# Mutating a minibinder against mimivirus protein R325

The target is uncharacterized protein R325 from Acanthamoeba polyphaga mimivirus.

Target sequence: SYVKSDITNKSYLVQNLPNKEEAAHILGIIDKRISILDDYLRENINKFTEYKPYIEQFNNRIKKLTLYENAPDGKYTSFTVDKGKEIALCLRSRKTGQIHDINLVMYVTLHELAHVACPETDHTELFKKIFIFLIKISIDLNIYKHIDYEADPAEYCGLVIDEDLLK

Starting binder: SWVREAREAAVEFYDVMRRKVGPLTRRIVDAFRNLVARIEARDREGARRGLDAFIRAVEERGIDFFGGSDILRREVEEALNQ

Modelled complex:
Amino acid sequence: SYVKSDITNKSYLVQNLPNKEEAAHILGIIDKRISILDDYLRENINKFTEYKPYIEQFNNRIKKLTLYENAPDGKYTSFTVDKGKEIALCLRSRKTGQIHDINLVMYVTLHELAHVACPETDHTELFKKIFIFLIKISIDLNIYKHIDYEADPAEYCGLVIDEDLLK
Amino acid sequence: SWVREAREAAVEFYDVMRRKVGPLTRRIVDAFRNLVARIEARDREGARRGLDAFIRAVEERGIDFFGGSDILRREVEEALNQ
């Protein structure tokens, strides 16, 4: 069902479950944070000479992003289609059924955004550099808080997130 | 057997992708069919090459599942190493 977020006044496709308003609210926050990141990178691109082609690709691809909630399907969770045309986020813990903490969802979002920005397939060294770059910028913008998931692993829609790329 | 395990891992990913993304390109379909054919022929090296080609075709289409390629690679490689 489509539910409106008070954050963005946009409606998001979410699962038709009791806490669907919370799911739409979380997607609204994520959508706003993506916009903040996109605007900052565009406005400050000349500060990041090494990352300029990746920022340009990110800016271009995120313009038409459709963001929605995905129900997990077996061991596969959040996904991106057509290099950022769609990002479908799993929002609900398999342990509790409740909406995940926003910071955890933002980590997964940043991972998908790194794929949007990266010209290479797979998790190359370049992908890791871009992902780390986006994480650091997001921390500076206060749209992501650093969590050492290696020391304190987190359940995300049935997966385990257990890395800290800033170490 | 490793043949069954490898095929099942590949089929699971393919079916999830079809359900979530919808129609796939000919390149993805052909790469999937080749991967399965190499697995069924018990061709370990061909299956490894087929797996790489399949994942590449999916990613070149711009499809990414969070942690998905790592899961698929691990499951198929573990089966291949039996």
């Amino acid at each position: 069902s489509y539910v409106k977020s008070d954050i963005t006044n946009k409606s998001y496709l979410v699962q038709n479950l009791p806490n669907k308003e919370e799911a739409a609210h979380i997607l609204g926050i994520i959508d706003k944070r993506i916009s903040i990141l996109d605007d900052y990178l565009r406005e400050n691109i000349n500060k990041f000479t090494e990352y300029k082609p990746y920022i340009e690709q990110f800016n271009n691809r995120i313009k038409k992003l459709t963001l929605y909630e995905n129900a997990p399907d077996g061991k596969y969770t959040s996904f991106t289609v057509d290099k950022g045309k769609e990002i479908a986020l799993c929002l609900r813990s398999r342990k509790t059924g409740q909406i995940h903490d926003i910071n955890l969802v933002m980590y997964v979002t940043l991972h998908e955004l790194a794929h949007v920005a990266c010209p290479e397939t797979d998790h190359t060294e370049l992908f890791k550099k871009i992902f780390i770059f986006l994480i650091k910028i997001s921390i500076d913008l206060n749209i992501y808080k650093h969590i050492d998931y290696e020391a304190d692993p987190a359940e995300y829609c049935g997966l385990v997130i257990d890395e800290d790329l800033l170490k | 057997s490793w043949v069954r395990e490898a095929r099942e891992a590949a089929v699971e990913f393919y079916d999830v992708m079809r359900r979530k993304v919808g129609p796939l390109t000919r390149r993805i379909v052909d790469a999937f069919r080749n991967l399965v054919a190499r697995i069924e022929a018990r061709d370990r090296e061909g299956a490894r090459r087929g797996l790489d080609a399949f994942i590449r075709a999916v990613e070149e289409r711009g499809i990414d599942f969070f942690g998905g390629s790592d899961i698929l690679r691990r499951e198929v490689e573990e089966a291949l190493n039996q």

Every structure and effect described here comes from computational prediction, not measurement.

## Trial 1: Gly62Lys + Phe65Ile + Arg73Lys

Q: What do these mutations, two in a loop and one in helix 4, do to the starting template?

A: Predicted affinity falls sharply, and the binder cannot be placed reliably. In the template, Gly62 forms backbone hydrogen bonds with target Asp82 and Lys83, Phe65 rests against target Tyr76 and Phe79, and Arg73 pairs with target Asp122. This trial cannot separate their roles.

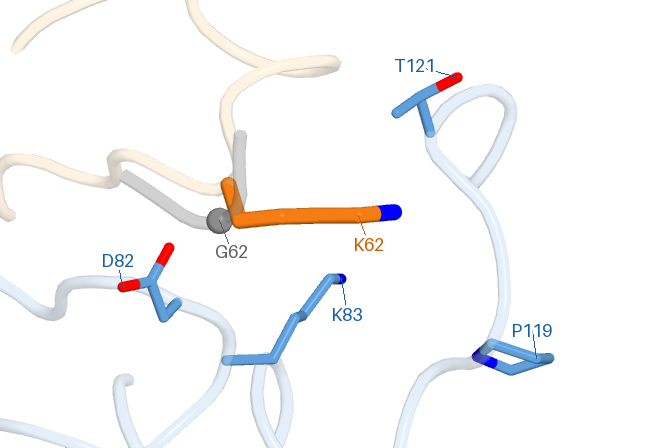
Gly62Lys, with the old residue gray, the new one orange, and target Asp82, Lys83, Pro119 and Thr121 blue. Only one of the repeated predictions is pictured each time, with dashes for its possible hydrogen bonds; the text counts only contacts that most of the models share.

## Trial 2: Phe66Val + Asp70Leu

Q: How do valine in the loop and leucine in helix 4 fare?

A: They are predicted to weaken binding. Binder Val66 keeps the backbone bond to target Ser78 but loses the ring's contacts with target His111, Tyr156, Leu159 and Ile161. Binder position 70 has little contact either way, so underfilling this largely hydrophobic pocket is the likelier cause.

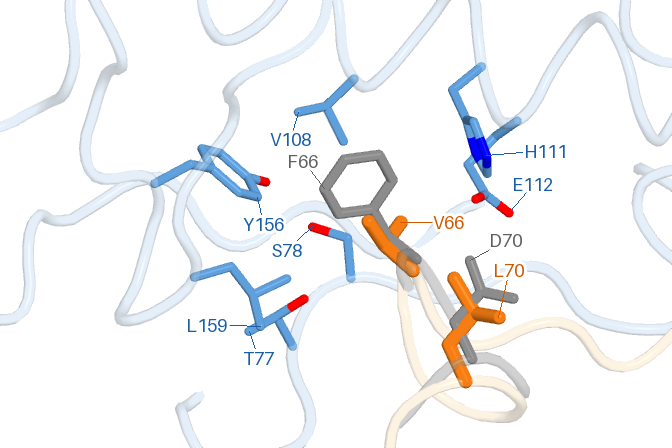
Phe66Val + Asp70Leu, with target Ser78, Val108, His111, Tyr156 and Leu159.

## Trial 3: Lys20His + Ser69Asn

Q: What follows from these mutations in helices 1 and 4?

A: The design is predicted to bind more weakly. Binder Lys20 hydrogen-bonds to target Asn70 and the Ala71 backbone, whereas the shorter histidine bonds to target Asp73. Lost reach may matter, though binder Asn69, which makes no lasting contact, could contribute.

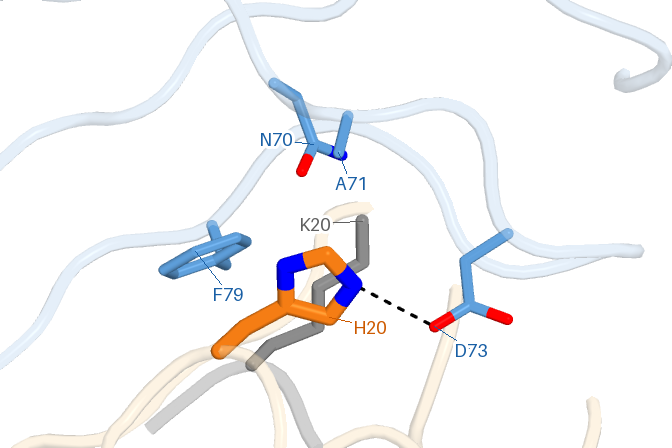
Lys20His, with target Asn70, Ala71, Asp73 and Phe79.

## Trial 4: Phe13Ile + Val16His + Ser69His

Q: What if helix 1 takes isoleucine and histidine, and helix 4 another histidine?

A: The combination is predicted to be very damaging, leaving no dependable binding arrangement. Template Phe13 and Val16 both lie against target Tyr76, so reshaping them together may disrupt packing around that ring.

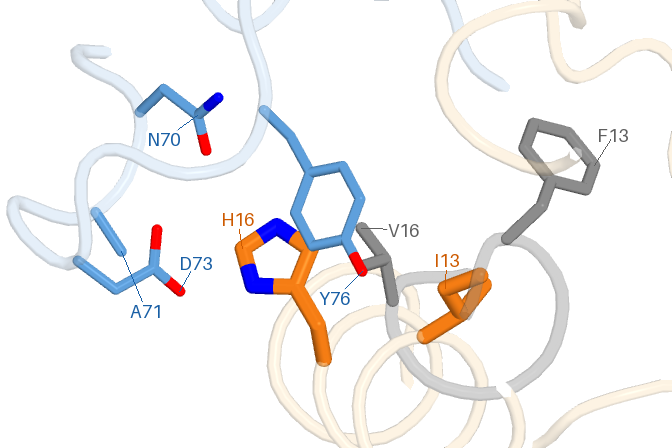
Phe13Ile + Val16His, with target Asn70, Ala71, Asp73 and Tyr76.

## Trial 5: Ile63His

Q: What does a polar ring do at this loop position?

A: It is predicted to be tolerated, without advantage, and the template stays. Binder Ile63 only grazes target Thr80, while histidine contacts target Val81 and bonds to the Asp82 backbone. Losses elsewhere, including binder Asp64's bond to target His115, may offset this.

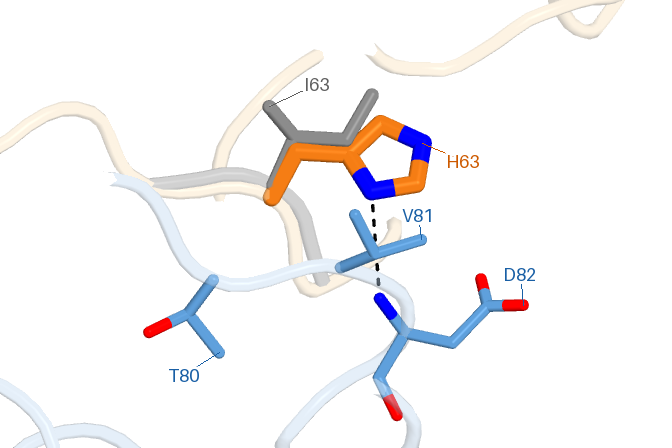
Ile63His, with target Thr80, Val81 and Asp82.

## Trial 6: Glu60Asp + Asp70Tyr

Q: How do a shorter acid in helix 3 and a ring in helix 4 compare with the template?

A: Predicted affinity is about the same, and neither is kept. Binder Asp60 gains a hydrogen bond to target Thr121, while binder Tyr70 finds no stable partner. Target Asp122 trades its salt bridge from binder Arg73 to Arg56.

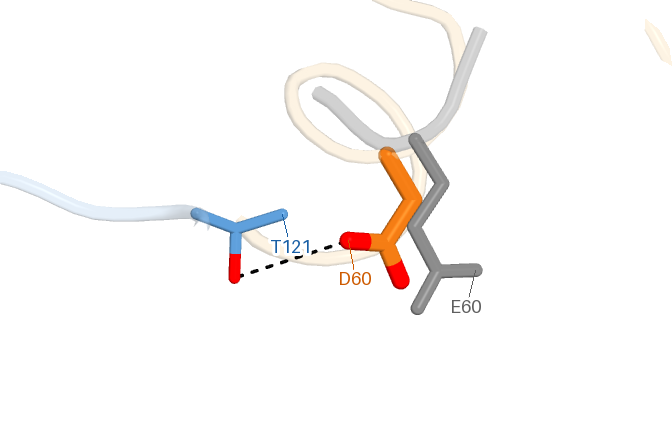
Glu60Asp, with target Thr121.

## Trial 7: Gly62Ala

Q: What does one added methyl group do in the loop?

A: It is predicted to weaken binding greatly, and no reliable complex emerges. Glycine may permit a backbone shape or close approach needed for bonding to target Asp82 and Lys83. That would also fit trial 1, which puts lysine here.

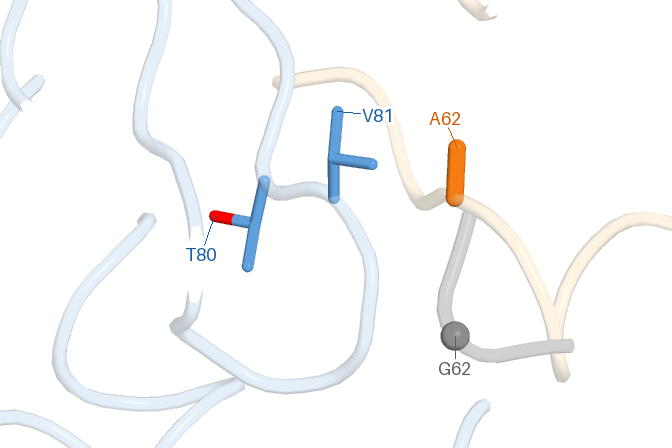
Gly62Ala, with the old binder laid onto the new pose beside target Thr80 and Val81.

## Trial 8: Asp64Tyr + Ile71Met

Q: What happens with tyrosine in the loop and methionine in helix 4?

A: Predicted affinity rises greatly, and this becomes the template. Binder Asp64 sits near target Glu112, another negative charge. Neutral tyrosine gives up a hydrogen bond to target His115 but still rests against it and keeps the backbone bond to target Thr80. Binder Met71 touches target Lys75 and Tyr76 just as isoleucine does. Relief of repulsion is a plausible explanation, though the two mutations are not separated.

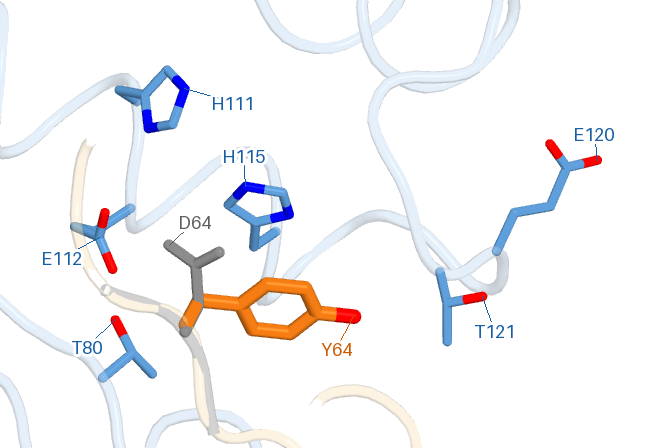
Asp64Tyr, with target Thr80, His111, Glu112 and His115.

## Trial 9: Arg56Gln + Met71Gln

Q: How does glutamine fare in helices 3 and 4?

A: The pair is level by the score, so the template is unchanged. Binder position 56 still only brushes target Thr121, and binder Gln71 preserves packing against target Lys75 and Tyr76. Methionine itself therefore seems dispensable.

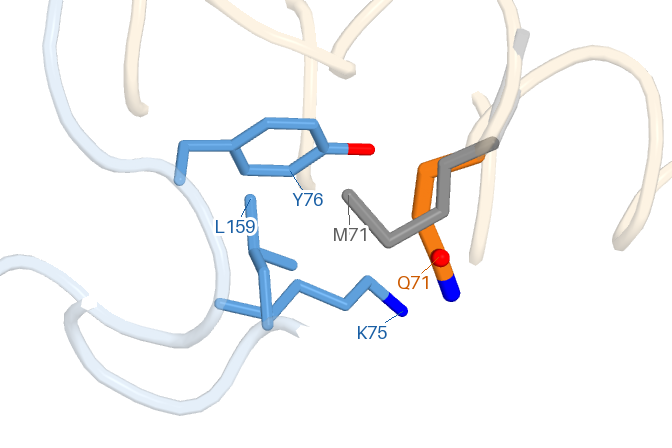
Met71Gln, with target Lys75, Tyr76 and Leu159.

## Trial 10: Gly67Met

Q: What if this loop glycine gains a long side chain?

A: The design is predicted to bind slightly more tightly and becomes the template. Glycine makes no consistent contact, whereas methionine reaches target Leu159, probably adding a little hydrophobic packing.

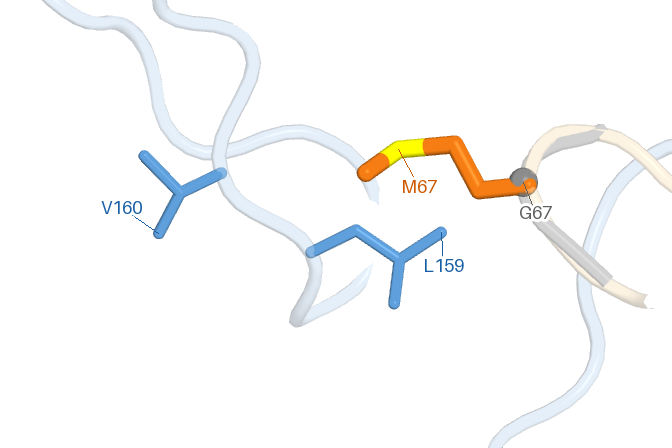
Gly67Met, with target Leu159 and Val160.

## Trial 11: Tyr64Thr

Q: How does a smaller hydroxyl-bearing residue compare in the loop?

A: It is inferior by the score. Threonine keeps the contacts with target Thr80 and His115 and even adds a hydrogen bond to target Glu112. These contacts do not explain the decline, but it suggests that tyrosine offers more than neutrality, perhaps its broad ring.

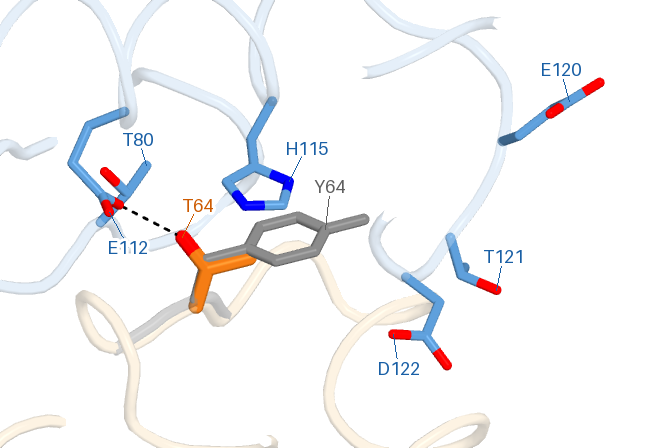
Tyr64Thr, with target Thr80, Glu112 and His115.

## Trial 12: Arg73Tyr

Q: What comes of exchanging a charge for a ring in helix 4?

A: Predicted affinity hardly moves, and arginine stays. In this template it only skims target Asp122, and tyrosine makes no lasting contact, so little seems at stake.

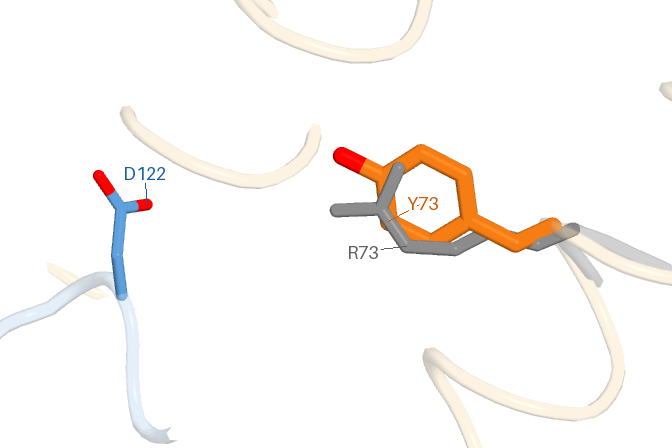
Arg73Tyr, with target Asp122.

## Trial 13: Glu5Arg + Val16Glu + Met67Gln

Q: What do two charge changes in helix 1 and a loop glutamine do?

A: They are predicted to strengthen binding slightly, and all enter the template. Binder Val16 only packs against target Asp73 and Tyr76, while glutamate hydrogen-bonds to the backbone of target Lys75 and Tyr76, despite Asp73's nearby negative charge. Binder Gln67 retains contact with target Leu159 and adds a bond to the Val160 backbone. Binder position 5 stays out of the interface. The new bonds may account for the gain, but no mutation is tested alone.

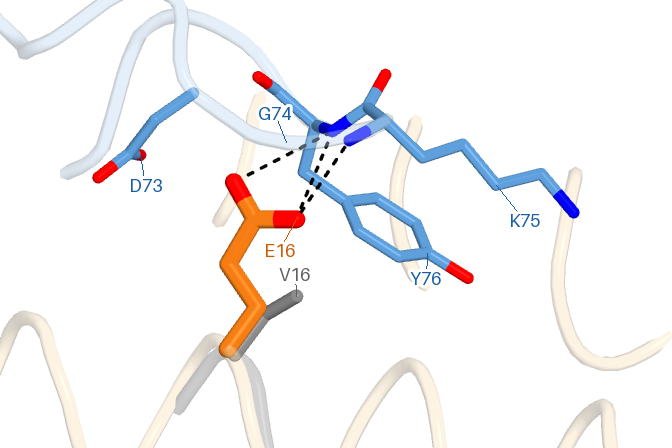
Val16Glu, with target Asp73, Gly74, Lys75 and Tyr76.

## Trial 14: Tyr64Asp + Phe65Trp + Met71Gln

Q: How do aspartate and tryptophan in the loop combine with glutamine in helix 4?

A: Predicted affinity falls. Binder Asp64 and Trp65 keep their predecessors' partners, but binder Gln71 loses target Lys75 and Leu159, and binder Gln67 loses its bond to target Val160. Removing the tyrosine is a reasonable suspect given trial 11, though any of these mutations could contribute.

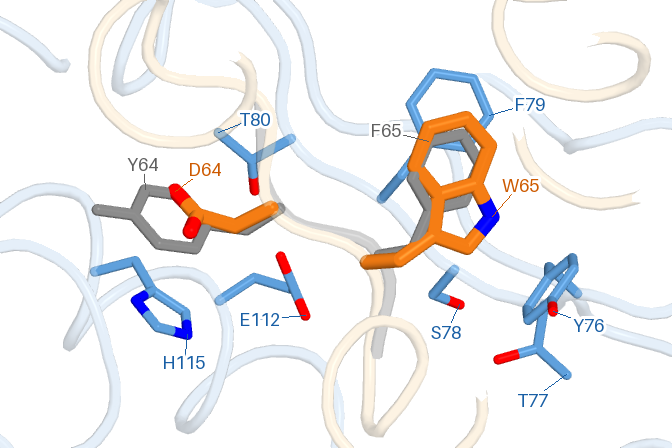
Tyr64Asp + Phe65Trp, with target Tyr76, Phe79, Thr80, Glu112 and His115.

## Trial 15: Glu16Gln + Phe65Leu

Q: What results from an amide in helix 1 and leucine in the loop?

A: The pair is predicted to be damaging, so the template stands. Binder Gln16 bonds to the backbone of target Asp73 instead of Lys75 and Tyr76. Binder Leu65 still touches target Tyr76 and Phe79, but without an aromatic ring. Either difference could be responsible.

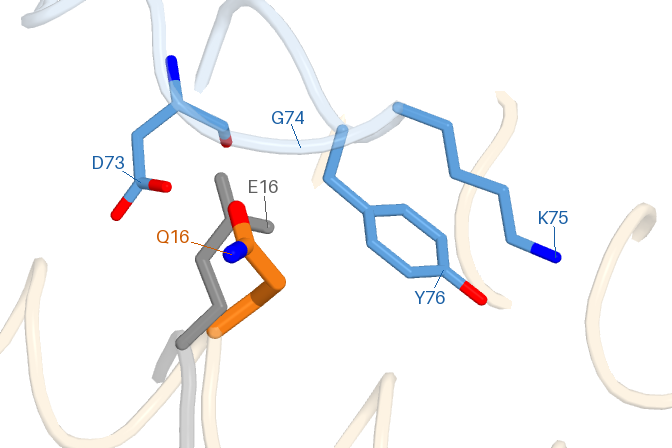
Glu16Gln, with target Asp73, Gly74, Lys75 and Tyr76.

## Final design: Glu5Arg + Val16Glu + Asp64Tyr + Gly67Gln + Ile71Met

The trial 13 design is the best overall, with a confidently modelled interface and far higher predicted affinity than the start.

Final binder: SWVRRAREAAVEFYDEMRRKVGPLTRRIVDAFRNLVARIEARDREGARRGLDAFIRAVEERGIYFFQGSDMLRREVEEALNQ

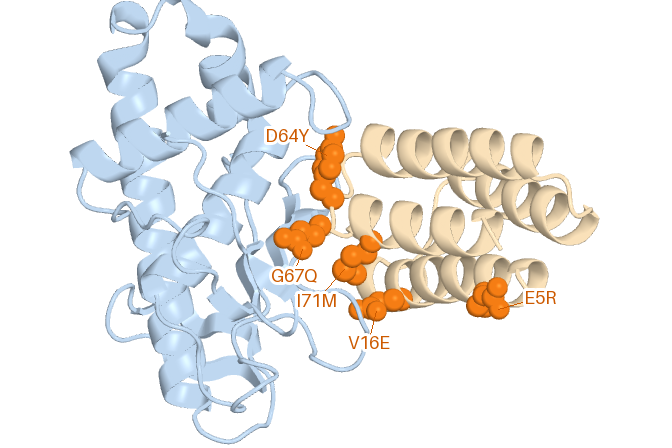
The final complex, with the target pale blue, the binder pale orange and side chains differing from the start as orange spheres.

## What this target wants

The predictions favor a binder loop that hydrogen-bonds, backbone to backbone, with target Ser78, Thr80, Asp82 and Lys83. In that loop they favor glycine at 62, tyrosine at 64 against target His115, and probably phenylalanine at 66 in the hydrophobic pocket. Methionine or glutamine at 67 reaches target Leu159 for a small apparent benefit.

Evidence from combined mutations is less certain. It supports keeping binder Phe13 and Phe65 against target Tyr76, binder Glu16 bonded to the neighboring target backbone, and binder Lys20 reaching target Asn70. Binder position 71 can pack against the same tyrosine as methionine or glutamine.

The predictions disfavor a side chain at binder position 62 and smaller residues at 64 or 66. Extra hydrogen bonds from binder positions 60 and 63 bring no net predicted gain.